Nanobody edits against a Bdellovibrionales four helix bundle protein

The target is a four helix bundle protein from Bdellovibrionales.

Target sequence: MNLEWEMSKFRTLDLAIEYYSLIERIKLPHHLREQIPRAASSVSLNLAEGNAKLSYLDKKRIYQIALGSFRESQTILKLGRVEDREVERVADHLGACLYKLTTFQVPNKQKSPSP

Starting nanobody, numbered sequentially along the chain: DVQLVESGGGLVQAGGSLRLSCAASGFTFSNYLMYWGRQAPGKGREWVSGISVRGDTAAYASSVKGRFTISRDNAKNTLYLQMNNLKPEDTALYYCVKDSLDLGSDKPNTSWEFYWGQGTQVTVSS

Backbone model:
């Protein structure tokens, strides 16, 4: 319905998939290497689930789970002392987009975007 | 200044095909997700398709999936929409849309607004 919402969902999922791909190629200590794929993939999986939900409250709950998984993956990267400029750039964009989805409110009135 | 100039619209019989183009300037095209949107007579604007910065991932509205193909040529700063098996309900003003997020930047764009072109008219007769 809200077309900016649709574009924001596509943008966020695309970033989450790119983030996962970047994480797959970084070097981490063995125990962190085993842990981070679950946290990182959970971002994409919960975004896809939230995108499919019909109610706003269900969407918000699932998007909050995705944000939590993202923050968990960020903590794992900090523990592994990852210093990778591209990972950091993609993560910053993804984090901002995830936060926007968790705080987005659908207006009571429908209106066209301004030109 | 950001400019998005759509072209390739026109009048076509149902079942026909058209290819829309969007010439982009005033920004680093390859850093931005791009979209097609449309507005049918008497309706609000709707999302049609989106494409990743590298052009390797795309998504479509259910009403056009399987019939429309989005693509981009980053060397030519051009976005495309191939529209096949057109139907009267595809009649609309079609817009090229630029995301606000510069994915090459170290700092996210806090505005998160989208920029829309002027549009190109597609009319599908029965």

All structures and binding effects here are computed estimates that only experiments could confirm.

The first mutant combines Leu103→Gly and Pro108→Ser in the nanobody's CDR3 and is predicted to be very harmful. In the starting design, which remains the baseline, Leu103 rests against target Leu15 and His93 and makes a backbone hydrogen bond to Arg89, while Pro108 lies on target Asp92. The mutant has no reliable pose. Lost packing and a floppier loop are plausible causes, though the edits cannot be separated.

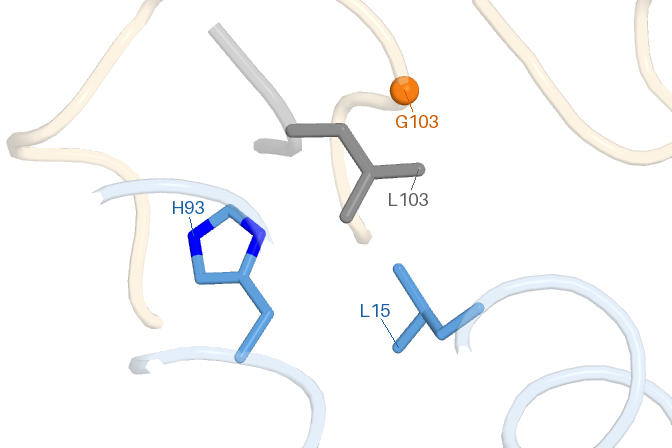
Leu103→Gly, with the old side chain in gray, the new residue in orange, and target Leu15 and His93 in blue. Each close-up shows one of several predicted models, with close polar atoms joined by dashes; the text goes by what most predictions agree on, which may be fewer bonds.

Pairing Gly50→Arg in CDR2 with Asp102→Lys in CDR3 is computed to be strongly unfavorable. In the baseline, Gly50 grazes target Phe10 and Asp102 makes a backbone hydrogen bond to target His93. The mutant cannot be placed with confidence, so it is unclear how the two long, positive side chains interfere.

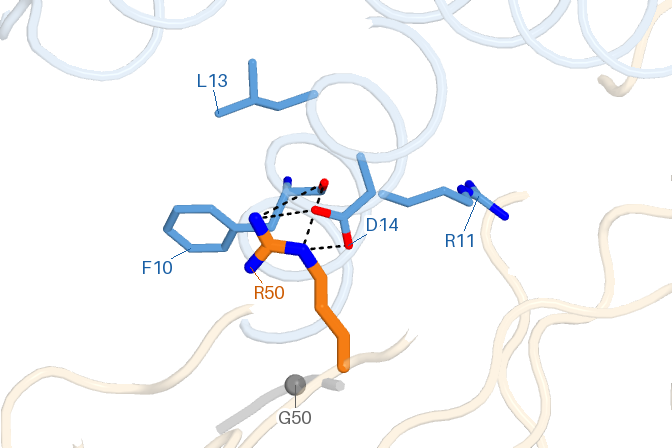
Gly50→Arg near target Phe10, Arg11, Leu13 and Asp14.

Thr57→Ser, in CDR2, is predicted to be helpful and enters the baseline. The edit removes a methyl group and keeps the hydroxyl. Both residues only brush target Phe10 and Asp14, so the contacts do not explain the gain.

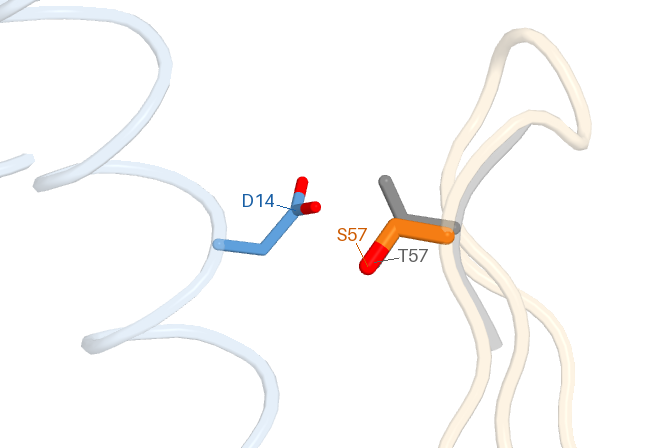
Thr57→Ser beside target Asp14.

Ile51→Leu, also in CDR2, is predicted to be harmless but no improvement, and is not kept. Either isomer scarcely reaches target Phe10. Nanobody Leu33 picks up packing against target Asp14, without evident benefit.

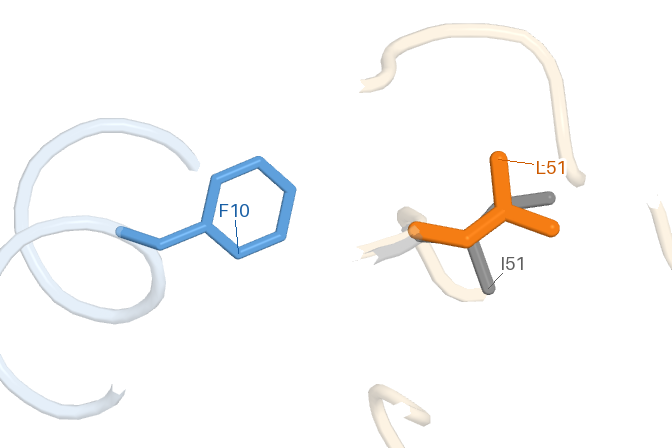
Ile51→Leu near target Phe10.

Together, the CDR2 edits Ser52→Pro and Arg54→His are computed to be unfavorable. Proline settles against target Phe10 and Asp14, which serine only skims, but histidine loses arginine's salt bridge to target Glu18 and finds no stable partner. Framework Trp47 also leaves target Glu6. These losses may outweigh the new packing, and neither edit is kept.

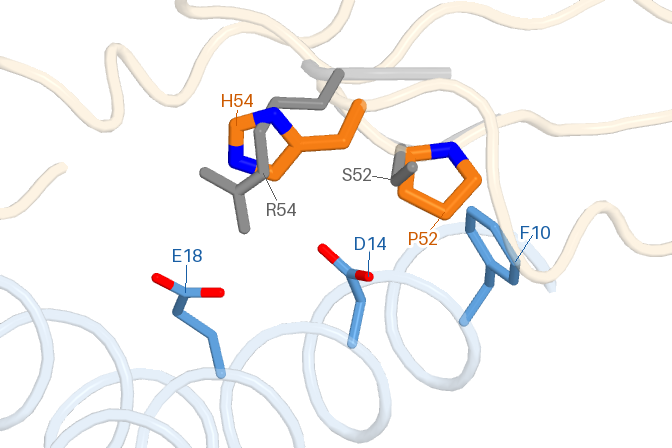
Ser52→Pro and Arg54→His with target Phe10, Asp14 and Glu18.

A mutant with Ile51→Trp and Ala59→Trp in CDR2 is predicted to be severely harmful and is discarded. Baseline Ala59 sits against target Phe10, which Ile51 hardly meets. No dependable pose emerges with the tryptophans; crowding by either large ring is a possible reason.

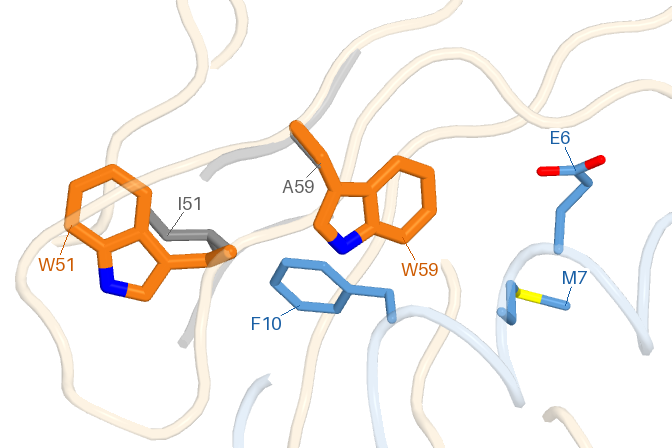
Ala59→Trp and Ile51→Trp, laid onto the earlier design's pose, with target Glu6, Met7 and Phe10.

In CDR3, Leu101→Lys is computed to be highly unfavorable, so leucine stays. It nestles against target Arg11 and His93, whereas the lysine mutant has no well-defined placement. Trading a branched hydrophobic group for a positive charge next to an arginine probably costs packing and adds repulsion.

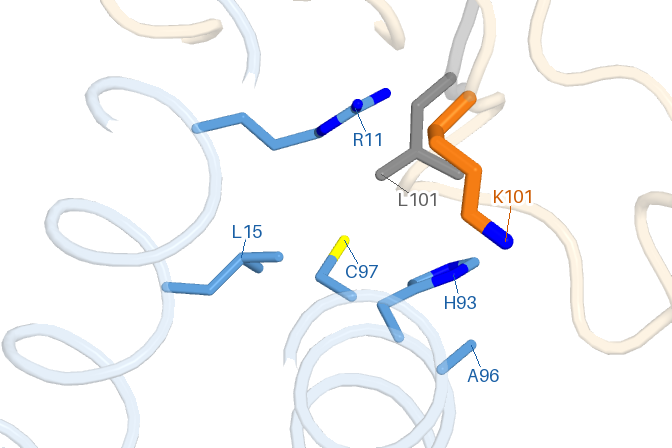
Leu101→Lys among target Arg11, Leu15, His93, Ala96 and Cys97.

On its own, Gly50→Arg is predicted to be harmful. Arginine turns glycine's faint contact with target Phe10 into packing and forms a salt bridge to target Asp14, and other contacts appear elsewhere. However, nanobody Tyr35 loses its hydrogen bond to the target Met7 backbone and its packing with Phe10, and nanobody Trp47 loses target Glu6. The added bulk seems to disturb useful neighbors, and glycine stays. The larger penalty of the earlier pair suggests that Asp102→Lys adds damage.

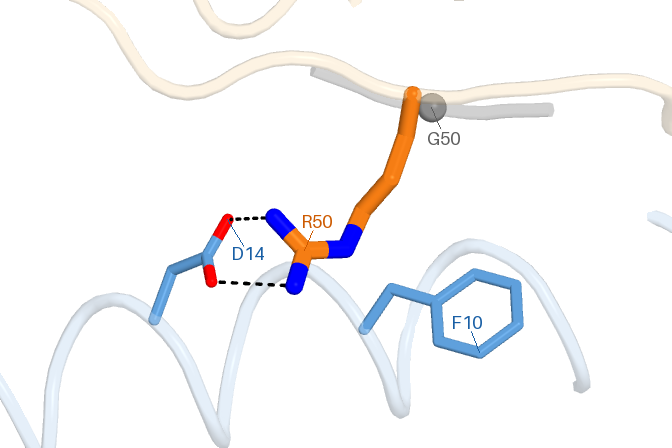
Gly50→Arg with target Phe10 and Asp14.

Ile51→Asp in CDR2 with Asp106→Glu in CDR3 is computed to be unfavorable, leaving the baseline unchanged. Position 51 remains marginal to target Phe10, and either acid at 106 forms a salt bridge to target Arg85. Some packing is even gained elsewhere, so the contacts offer no explanation. A charge at 51, which usually faces the nanobody's core, might strain the fold.

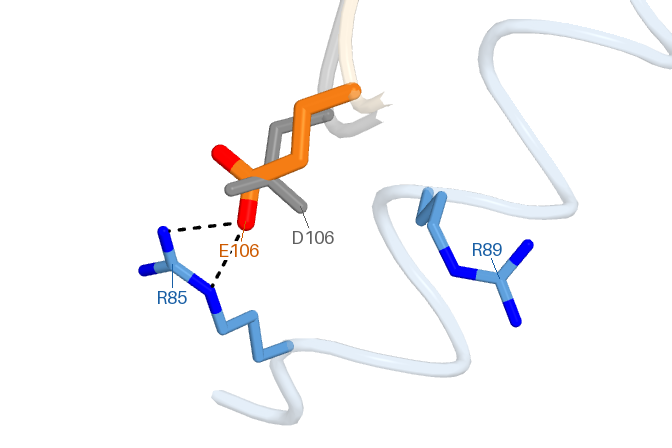
Asp106→Glu near target Arg85 and Arg89.

The CDR1 edit Leu33→Tyr is computed to be favorable and joins Ser57 in the baseline. Leucine leans only on target Arg11, while tyrosine spreads across target Phe10, Arg11, Asp14 and Leu15 and hydrogen bonds to Asp14. A broad ring with a polar tip appears to suit this partly greasy, partly charged patch. Nanobody Asp99 and Thr110 also gain contacts with target Arg11, as nanobody Leu101 gives up its own.

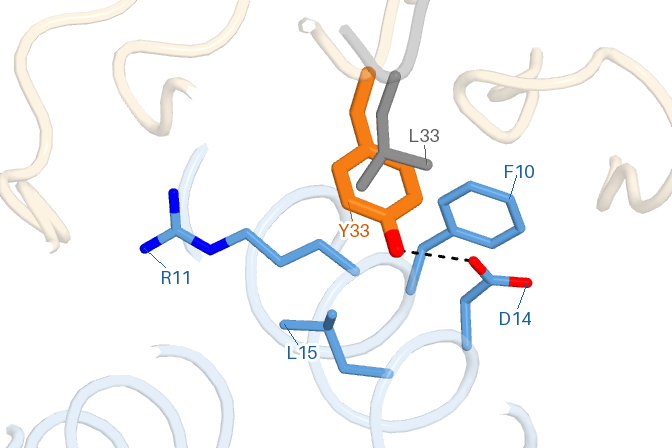
Leu33→Tyr with target Phe10, Arg11, Asp14 and Leu15.

Nearby in CDR1, Tyr35→Glu is predicted to be very harmful and is dropped. Glutamate still touches target Met7 but loses tyrosine's hydrogen bond to that residue's backbone and its packing with target Phe10. Nanobody Tyr33 also slips off target Leu15. A carboxylate is probably a poor substitute for a ring and hydroxyl among these hydrophobic side chains.

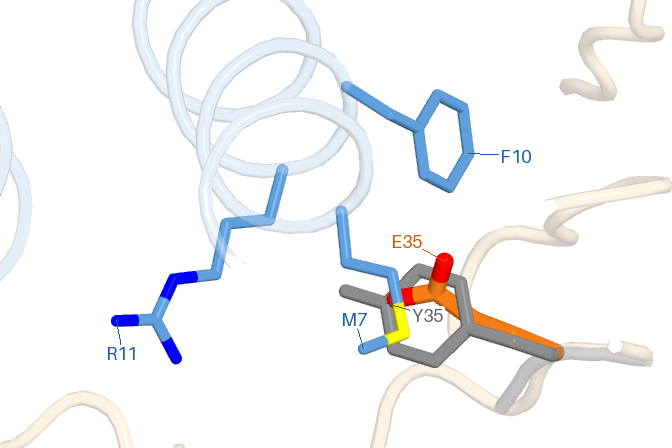
Tyr35→Glu beside target Met7, Phe10 and Arg11.

Thr110→Leu in CDR3 is computed to be strongly unfavorable, and threonine is retained. Thr110 makes a backbone hydrogen bond to target Arg11 and fits against target Ala96 and Cys97. With leucine there is no trustworthy pose, perhaps because the larger side chain lacks room.

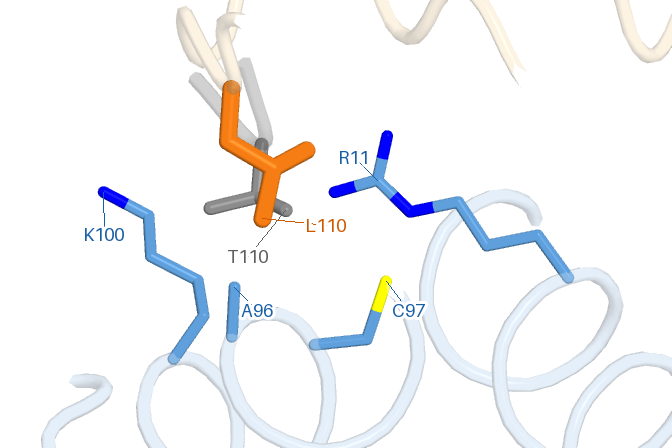
Thr110→Leu, laid onto the earlier design's pose, with target Arg11, Ala96, Cys97 and Lys100.

Leu103→Val is predicted to be harmless, about level with the baseline, and is not adopted. The shorter valine gives up target Leu15 and only grazes target Arg89 and His93, and nanobody Thr110 loses its contacts. A regained backbone hydrogen bond from nanobody Asp102 to target His93 may compensate.

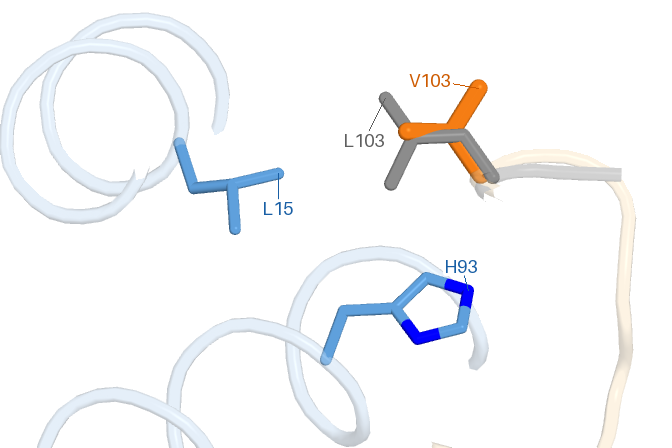
Leu103→Val near target Leu15 and His93.

The CDR3 pair Pro108→Thr and Phe114→Asn is predicted to be helpful, and both edits pass into the baseline. Proline lies against target Asp92, His93 and Ala96; threonine keeps the packing with the latter two and adds hydrogen bonds to Asp92 and His93 through side chains and backbone. Asparagine largely surrenders phenylalanine's contact with target Glu4 and Met7. Meanwhile, nanobody Trp112 takes over from Thr110 against target Arg11, Ala96 and Cys97. The new hydrogen bonds could explain the gain, but neither edit is tested alone.

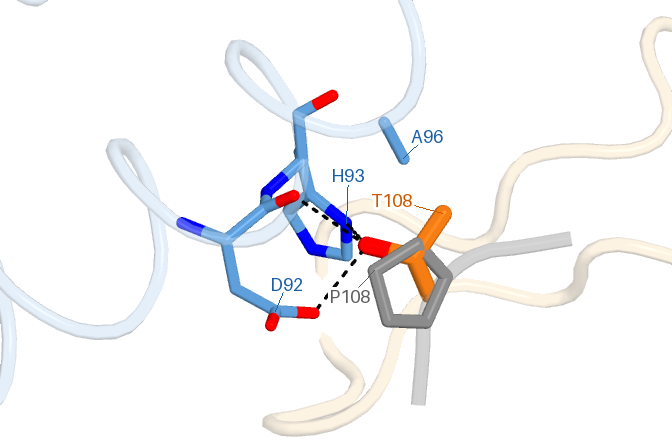
Pro108→Thr with target Asp92, His93 and Ala96.

Leu103→Pro is computed to be highly unfavorable and is rejected. Proline still meets target His93 but loses target Leu15 and the backbone hydrogen bond to Arg89. The pose shifts, breaking polar links from nanobody Ser105, Asp106 and Thr108 to target His93, Arg85 and Asp92, respectively. Since valine is tolerated here, proline's constrained backbone and missing amide hydrogen are likelier causes than its size.

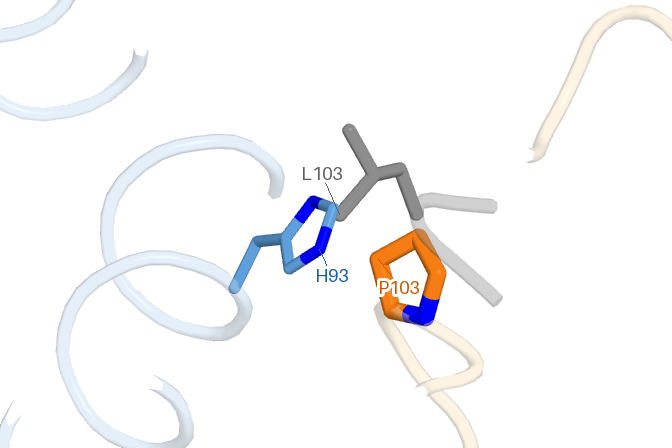
Leu103→Pro beside target His93, with the old binder laid onto the new pose.

The best design carries Leu33→Tyr, Thr57→Ser, Pro108→Thr and Phe114→Asn. It is computed to be far more favorable than the start, with a confidently modelled interface.

Final sequence: DVQLVESGGGLVQAGGSLRLSCAASGFTFSNYYMYWGRQAPGKGREWVSGISVRGDSAAYASSVKGRFTISRDNAKNTLYLQMNNLKPEDTALYYCVKDSLDLGSDKTNTSWENYWGQGTQVTVSS

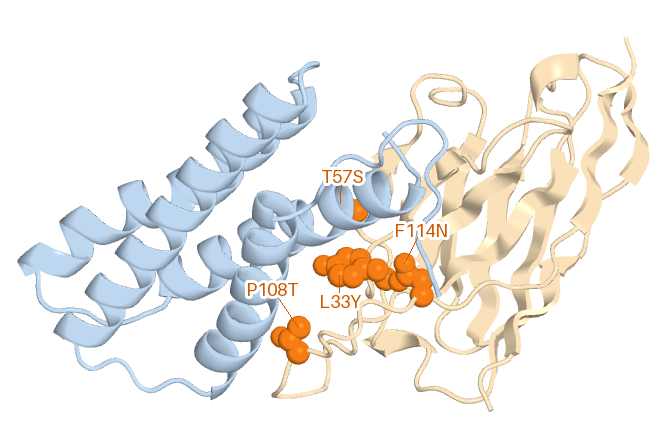
The final complex, with the target in pale blue, the nanobody in pale orange, and side chains that differ from the start as orange spheres.

Along the target helix from Leu3 to Leu15, the predictions favor aromatic nanobody side chains: Tyr33 over target Phe10, Arg11 and Leu15 with a hydrogen bond to Asp14, and Tyr35 on target Met7. They also favor hydrophobic Leu101 against target Arg11 and His93, and a branched aliphatic residue at 103. Facing target Asp92 and His93, hydrogen-bonding Thr108 is preferred, at least alongside Asn114. The model also retains nanobody tryptophans 47, 112 and 116, none of them varied, and salt bridges from Asp99 and Asp106 to target Arg11 and Arg85.

The predictions favor keeping nanobody positions 50, 57 and possibly 59 small, and avoiding glutamate at 35, lysine at 101, proline at 103 and leucine at 110. Added contacts are not enough in themselves, especially when they displace existing ones.